# Nanobody design against UPF0235 protein CR990_00020

Target, the bacterial UPF0235 protein CR990_00020: MTGAANADWLEENAEGLVLRIYVQPRASRNAVAGVHDSRLKLRLAAPPVDGAANKMCLKYLAKLLKRPKSDLEIISGASSRNKRIFCRVPDAAARRAAVNGLLDLAGQGRAEHFSGP

Starting nanobody, numbered sequentially along the chain: QVQLQESGGGLVQAGGSLRLSCAASGTTFSIIVMGWYRQAPGKEREFVATIMRSGKTSYADSVKGRFTISRDNAKNTVYLQMNSLKPEDTAVYYCAVLAVGRVSQRYWGQGTQVTVSS

Predicted structure:
């Protein structure tokens, strides 16, 4: 999508995507919960310990981005709810598709209708 | 501002080895990707290898099995071990990094010449 609006939580570059994420652990299921304080808010079905929440965050984002988990990396905020995460997507078409998919999920702050387990 | 200092280029006979190094300085920002590209005379700059901070590597098909990329995160330094060199590996080799601070930016080194004689 040429000229798509850039979100404050999403940066595109030739190597991939940099995402600003707000993590809310102890959820009943993983979900995108809109935008919180200029960050993509994720509810995660994980206890609020750094290792478990981080693993779930990367796993869930990999699923949403349709990328292997090994292409994702926490660049900052490993011990914080506020995380910056890099996802390697060097193919331009795949990168544009991932951006559009994330914008759709975030653009409504959408309730998790029919996103049952 | 990120500054890149390459070293290790030179003249080597076919079948020989060289090890390139590139140190990044001038930033406290996260350097998430480091890599090597090369440009032969009259050709476009081409991908050789990259390594993520996590250690995940990617290689161009033409160098797989002969070249090994590695990095030292504490020194912000990337290395390229080049074995079994061939004349077609002759090029200027450029270090490149992706640094992430407020925004992401890609930085290039000035290049180091590798010449492989037959």
């Amino acid at each position: 999508m040429t000229g798509a609006a850039n979100a404050d939580w999403l940066e595109e570059n030739a190597e991939g995507l940099v995402l600003r994420i707000y993590v809310q652990p102890r959820a009943s299921r993983n979900a995108v919960a809109g935008v919180h304080d200029s960050r993509l808010k994720l509810r995660l079905a994980a206890p609020p310990v750094d290792g478990a929440a981080n693993k779930m965050c990367l796993k869930y984002l990999a699923k949403l981005l349709k990328r292997p988990k090994s292409d994702l990396e926490i660049i900052s905020g490993a011990s914080s709810r506020n995380k910056r995460i890099f996802c390697r997507v060097p193919d331009a078409a795949a990168r544009r598709a991932a951006v559009n998919g994330l914008l759709d999920l975030a653009g409504q702050g959408r309730a998790e209708h029919f996103s049952g387990p | 501002q990120v500054q890149l200092q390459e070293s290790g280029g030179g003249l080597v006979q076919a079948g020989g080895s060289l090890r390139l190094s590139c140190a990044a300085s001038g930033t406290t920002f996260s350097i998430i990707v480091m890599g090597w590209y090369r440009q032969a005379p009259g050709k476009e700059r081409e991908f050789v290898a990259t390594i993520m901070r996590s250690g995940k590597t990617s290689y161009a098909d033409s160098v797989k099995g002969r070249f090994t990329i590695s990095r030292d995160n504490a020194k912000n330094t990337v290395y390229l071990q080049m074995n079994s060199l061939k004349p077609e590996d002759t090029a200027v080799y450029y270090c490149a990094v992706l640094a992430v601070g407020r925004v992401s930016q890609r930085y290039w080194g000035q290049g180091t010449q590798v010449t492989v004689s037959s």

All structures and binding effects described here were computed, not measured.

## Trial 1

With S54->G/G101->A/S104->L, predicted binding was far weaker than for the starting nanobody, which remained the working design. The backbones of S54 in CDR2 and G101 in CDR3 had hydrogen-bonded to target E73 and R84, respectively. S104, also in CDR3, had bonded to target E11 and N13. Leucine lacks serine's hydroxyl, and exchanging glycines alters loop flexibility, but the variant had no reliable pose to show which mattered.

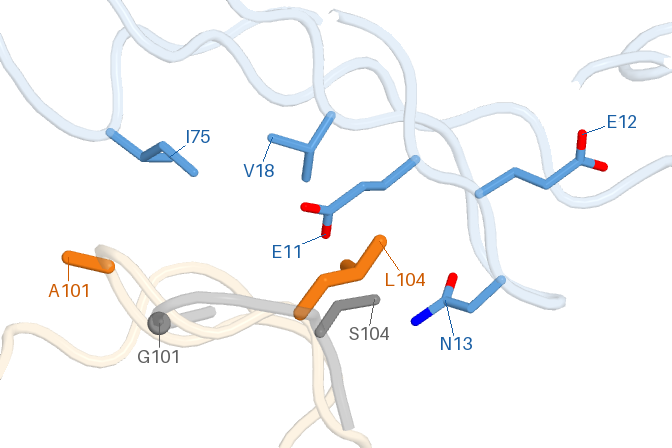
S104->L and G101->A near target E11, N13 and V18, with old side chains in gray, new ones in orange and target residues in blue. These views use one predicted model apiece and draw its polar contacts as dashes; only those that persist from model to model count as bonds in the text.

## Trial 2

R53->K/G101->S/R106->Q lowered predicted affinity sharply. In CDR2, R53 had formed a salt bridge with target E73 and hydrogen bonds to the backbone of I74 and I75. In CDR3, R106 had paired with target E15. Lysine keeps the charge but offers fewer donors, glutamine is neutral, and serine restricts the backbone at 101. No dependable complex emerged to separate these effects.

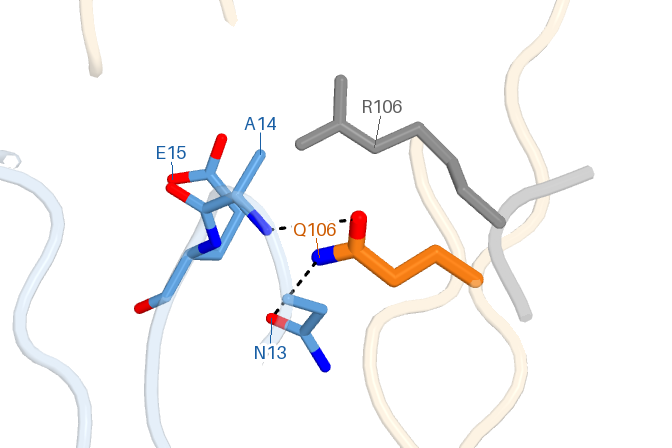
R106->Q beside target N13, A14 and E15.

## Trial 3

The T50->K/M52->W/S54->N/V103->H variant was much less likely to bind, by the model. M52 in CDR2 had lain against target D71, F86 and R88, while binder T50 and V103 only grazed target R88 and E11. A rigid tryptophan may have fitted poorly where methionine could bend, and lysine may have been repelled by R88. The binder's placement was uncertain, so both ideas remained conjecture.

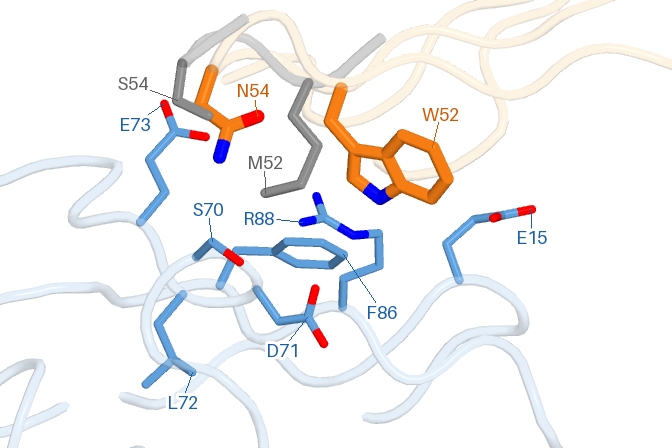
M52->W and S54->N near target D71, E73, F86 and R88.

## Trial 4

R53->S/S54->I/L98->G underperformed badly in silico and gave no credible pose. L98 in CDR3 had rested against target N13, E15 and F86, and glycine left no side chain to fill that space. The CDR2 mutations also removed the charge facing target E73 and put a branched residue beside it. Any of these could have contributed.

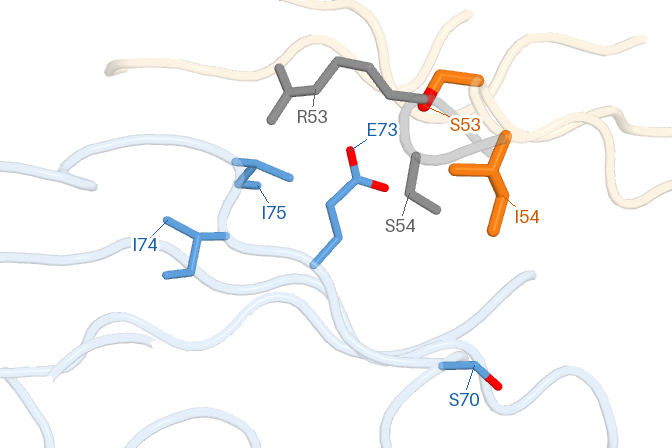
R53->S and S54->I beside target S70, E73, I74 and I75.

## Trial 5

R53->L alone made predicted binding far weaker, and the model could not place the binder with confidence. Leucine can reproduce neither the salt bridge to target E73 nor arginine's side-chain bonds to the I74 and I75 backbone. The starting design apparently depended on this polar attachment to the target strand.

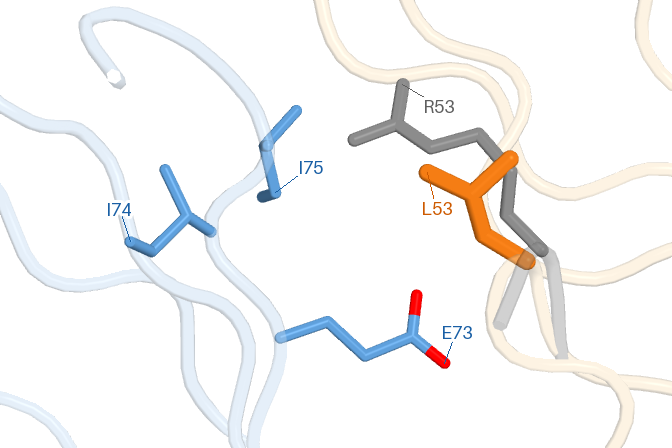
R53->L against target E73, I74 and I75.

## Trial 6

Predicted affinity also fell steeply with R53->F, which yielded no trustworthy complex. Phenylalanine offered more surface than leucine but no charge or side-chain donor for target E73 and the adjoining backbone. Hydrophobic bulk did not appear to replace arginine in the starting design.

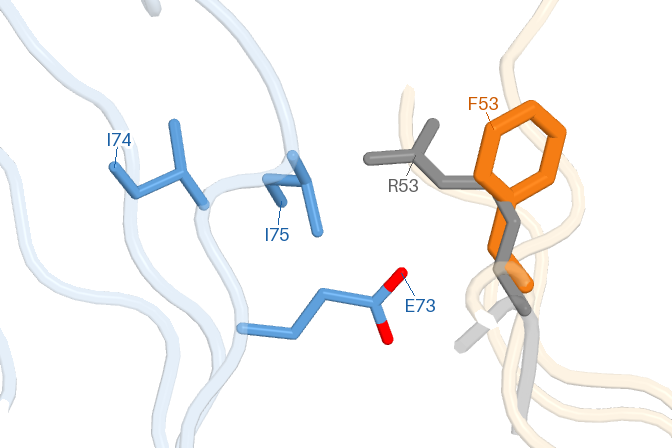
R53->F against target E73, I74 and I75.

## Trial 7

S30->R/R53->S/S54->Y left the binder much less likely to bind, by the model. S30 in CDR1 had only brushed target I75, a nonpolar partner for an incoming arginine. In CDR2, the salt bridge to target E73 was again given up, and a large ring replaced the small S54. Without a reliable pose, the loss could not be assigned to one mutation.

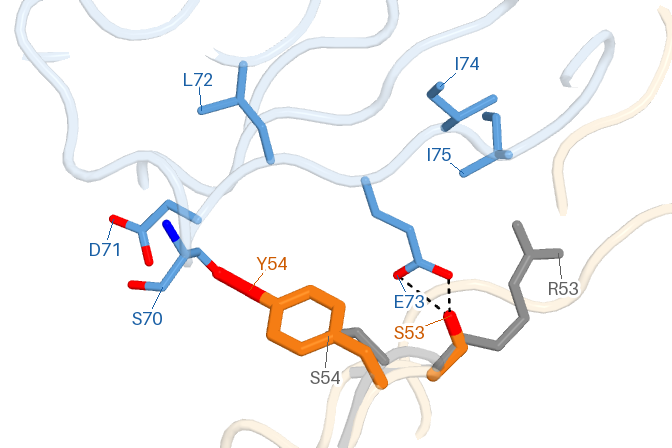
S54->Y and R53->S along the target segment from S70 to I75.

## Trial 8

S30->I outperformed the starting nanobody in silico and became the working design. Where serine had scarcely reached target I75, isoleucine packed against it, plausibly helping by burying nonpolar surface. CDR3 contacts changed too: S104 gained packing with target N13, while V100 lost its packing with V18 and I75.

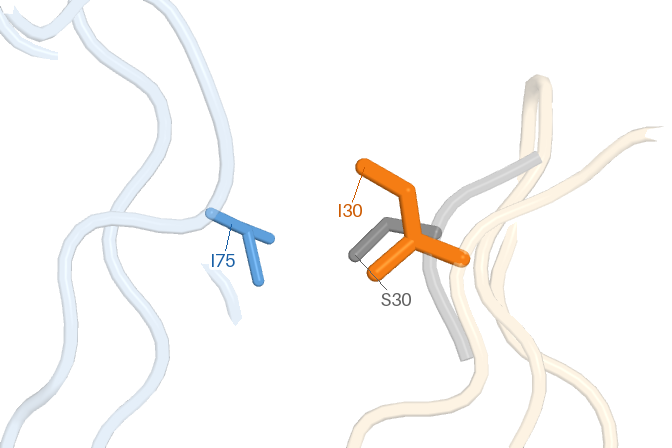
S30->I beside target I75.

## Trial 9

Predicted binding was much weaker than for the working design after S58->T/L98->F/S104->V, and the pose was unresolved. S58 in CDR2 had made only glancing contact with target R88. In CDR3, phenylalanine may have crowded the space L98 occupied beside target N13 and F86, while valine removed the hydroxyl that S104 presented to E11 and N13.

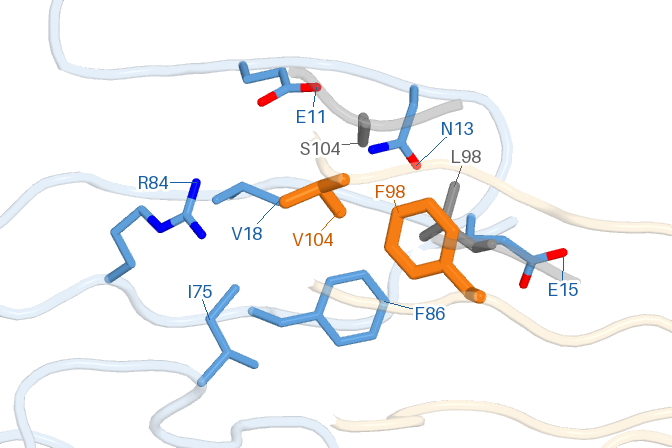
L98->F and S104->V near target E11, N13, E15 and F86.

## Trial 10

On its own, S104->Y brought a large drop in predicted affinity, with no convincing pose. Serine had held CDR3 close to target E11 and N13 through backbone and side-chain hydrogen bonds. Tyrosine also has a hydroxyl, but carries it much farther from the backbone. The site therefore seemed to need small size as well as polarity.

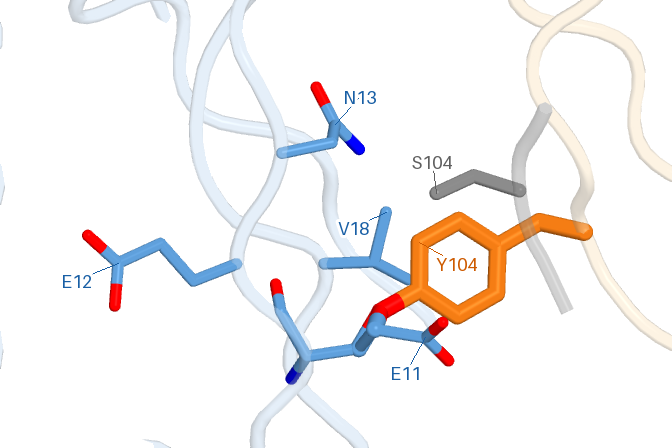
S104->Y near target E11, E12, N13 and V18.

## Trial 11

The I32->P/S58->R/V103->I/S104->N combination underperformed by a wide margin in silico. I32 in CDR1 had packed against target I75 and F86, and V103 had been marginal to the interface. Arginine at 58 may have met repulsion from target R88, and asparagine may not have matched serine's geometry at E11 and N13. The complex was too uncertain to identify a cause.

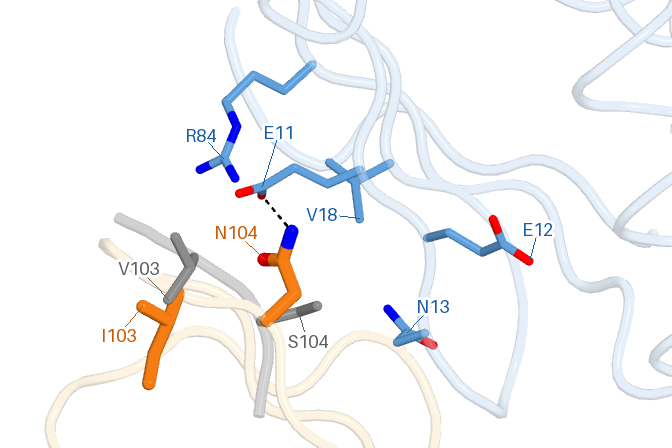
S104->N and V103->I near target E11, N13 and R84.

## Trial 12

M52->R made the design far less likely to bind, by the model, and left it without a dependable pose. Methionine had fitted among target D71, F86 and R88. Although arginine might have paired with D71, it would also have brought positive charge close to R88 and the nonpolar F86 ring. A neutral, flexible side chain seemed better suited to this mixed surface.

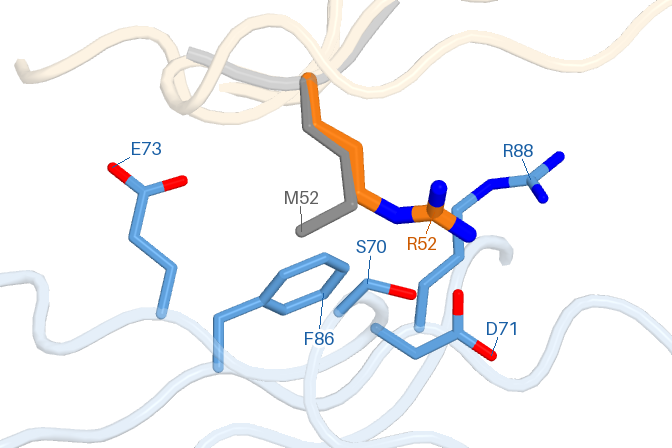
M52->R, overlaid on the earlier design's pose, near target D71, E73, F86 and R88.

## Trial 13

With R53->W, predicted binding was weaker. Tryptophan made only slight contact with target E73, giving up arginine's packing, salt bridge and bonds to the I74 and I75 backbone. Binder I32 and M52 gained packing against E73, and S54 added a hydrogen bond to it. These gains apparently compensated only in part.

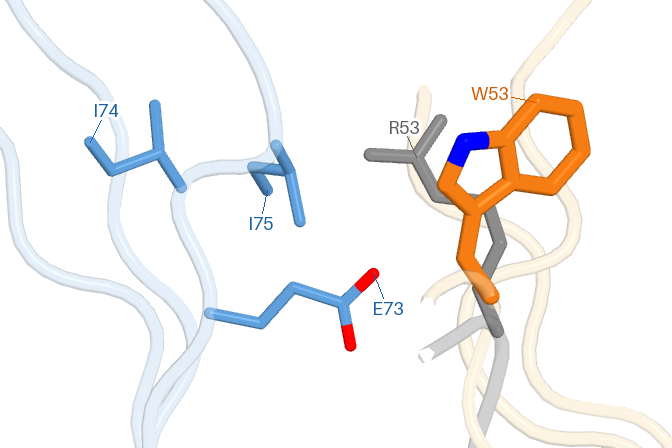
R53->W against target E73, I74 and I75.

## Trial 14

R53->Y likewise lowered predicted affinity. Tyrosine only skimmed target E73, its hydroxyl replacing none of arginine's bonds, and binder V33 lost its packing with target E15. The complex kept a pose, as it had with tryptophan, but neither ring engaged the strand well.

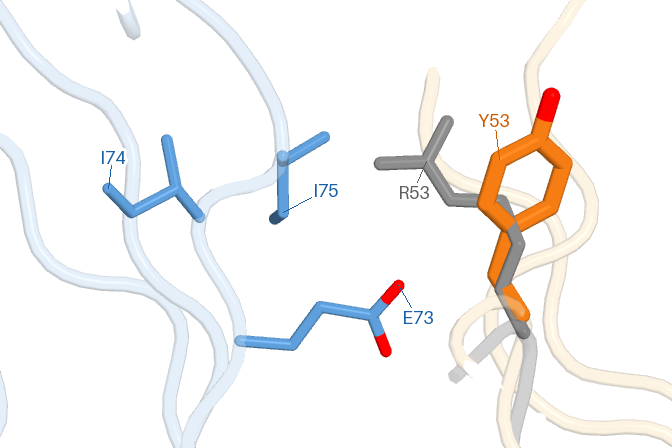
R53->Y against target E73, I74 and I75.

## Trial 15

R53->L/S58->Y/R102->S/R106->I raised predicted affinity, and all four mutations entered the working design. Y58 hydrogen-bonded to target D71 and packed against D71 and R88, a surface serine had hardly reached. L53 bonded to target E73 through its backbone, while binder M52 and S54 gained contacts with that glutamate. In CDR3, I106 traded the salt bridge with target E15 for packing on A14, S102 stayed peripheral, and V100 regained target I75. Losses included the salt bridge between binder K56 and target D71.

R53->L alone had been very costly in trial 5, so its effect probably depended on the surrounding sequence, which now also included I30. Y58 was a plausible source of compensation, but no variant isolated it.

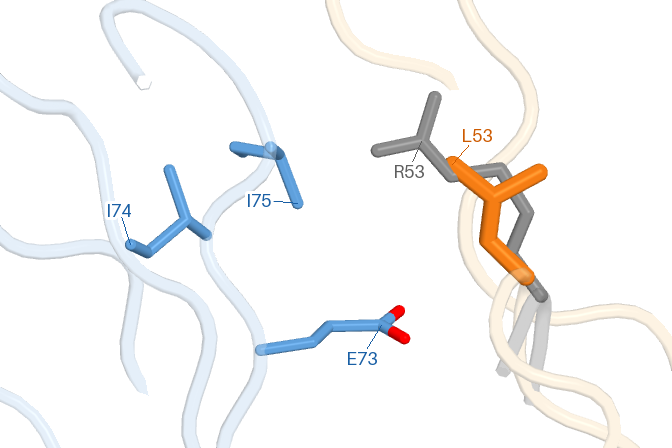
R53->L beside target E73, I74 and I75.

## Trial 16

Predicted binding grew stronger with I32->P/V33->L/Q105->R, and this variant became the working design. In CDR1, P32 kept isoleucine's packing against target I75 and F86 and may have stiffened the loop. The longer L33 reached target E15 as well as F86. Position 105 in CDR3 made no persistent contact before or after. Binder M52 gained target L72 and lost R88, and S54 packed against E73.

The gain belonged to the group as a whole. It did suggest that proline had not been the sole problem in trial 11.

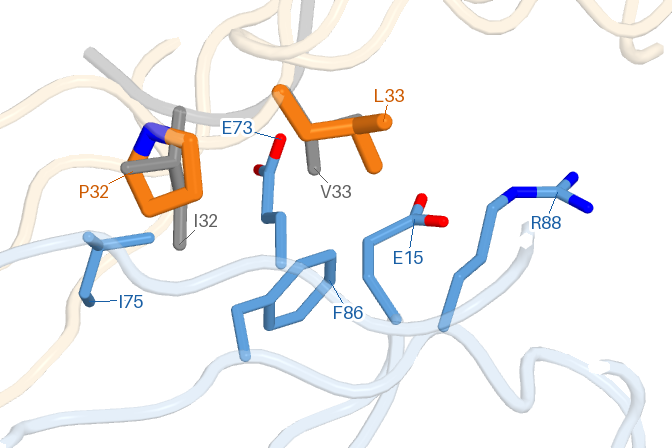
I32->P and V33->L near target E15, I75 and F86.

## Trial 17

V100->Y/G101->Y/I106->F fell far short of the working design in silico. Y100 kept valine's packing on target V18 and I75 and added packing and a hydrogen bond with R84. F106 spread from target A14 onto N13 and E15. Y101, however, lost glycine's backbone bond to R84 and found no lasting partner, and binder S54 lost its packing with target E73. The added contacts did not explain the result, though replacing glycine may have strained CDR3.

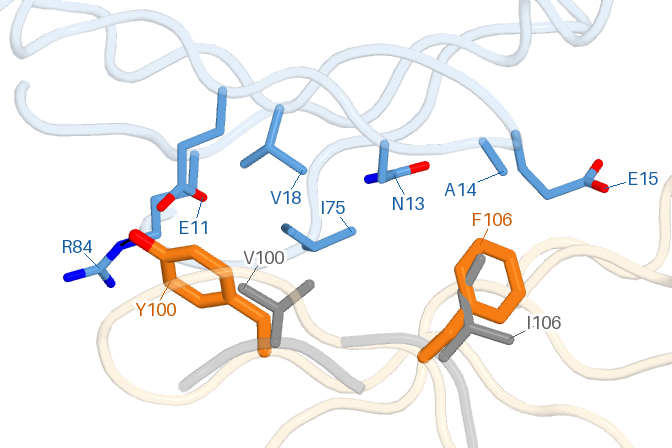
V100->Y and I106->F near target N13, A14, E15, V18, I75 and R84.

## Trial 18

By the model, L33->Y/L53->R/S104->H was much less likely to bind, and no reliable pose was found. Tyrosine may have been too large for the space L33 filled between target E15 and F86, and histidine too bulky for serine's place at E11 and N13. Restoring arginine beside target E73 did not rescue the combination, although its own effect was unknown.

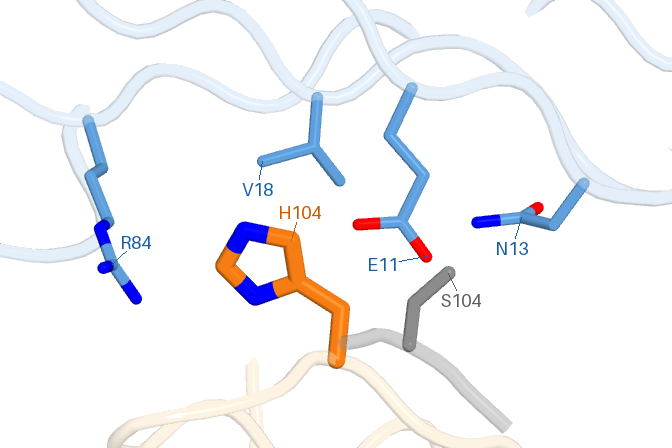
S104->H near target E11, N13, V18 and R84.

## Trial 19

S54->K/V100->P/S102->N/S104->K made predicted binding far weaker. K54 kept the backbone bond and packing with target E73 but lost serine's side-chain bond. P100 left target V18 and I75 and only grazed R84, while N102 lost a faint contact with target R20. K104 lay against target E11 without the hydrogen bonds to E11 and N13. Binder I30 also lost target I75, though I106 gained E15. Neither lysine formed a salt bridge, suggesting that opposite charge could not replace a close fit.

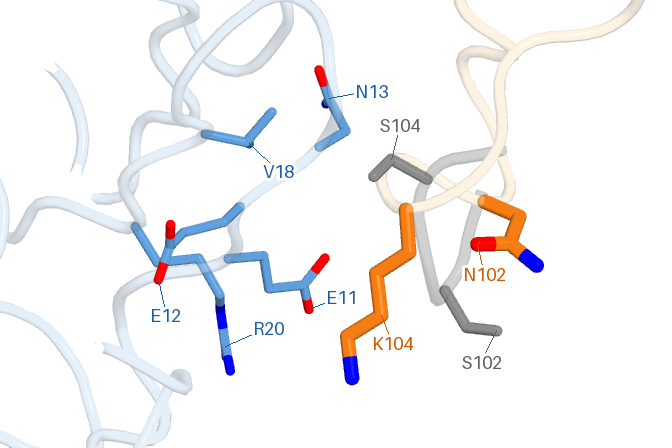
S104->K and S102->N near target E11, N13 and R20.

## Overall design and target preferences

The best design came from trial 16 and carried S30->I/I32->P/V33->L/R53->L/S58->Y/R102->S/Q105->R/R106->I. Its interface was modelled with confidence, and its predicted binding was far stronger than that of the starting nanobody.

Final sequence: QVQLQESGGGLVQAGGSLRLSCAASGTTFIIPLMGWYRQAPGKEREFVATIMLSGKTYYADSVKGRFTISRDNAKNTVYLQMNSLKPEDTAVYYCAVLAVGSVSRIYWGQGTQVTVSS

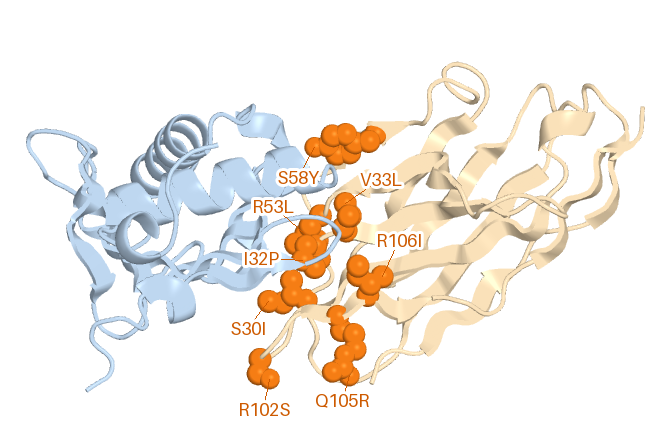
The final complex, with the target in pale blue, the binder in pale orange and side chains that differ from the start as orange spheres.

The predictions favored nonpolar side chains over target V18, I75 and F86, supplied by binder I30, P32, L33, M52, L98 and V100. Single mutations supported isoleucine over serine at 30 and methionine over arginine at 52.

Around that patch, the predictions favored closely fitted hydrogen bonds. Binder S104 met target E11 and N13, the G101 backbone met R84, and framework Y37 met E15. In CDR2, L53 and S54 held target E73, K56 held S70, and Y58 bonded to D71 while covering R88.

The predictions argued for keeping S54, G101 and S104 small. Every variant replacing one of them had much lower predicted affinity, though only S104->Y was tested alone. They also argued against aromatic rings at 53, and against removing R53 without other changes. The final design had none of the starting salt bridges, and appeared to rely instead on packing and well-placed hydrogen bonds.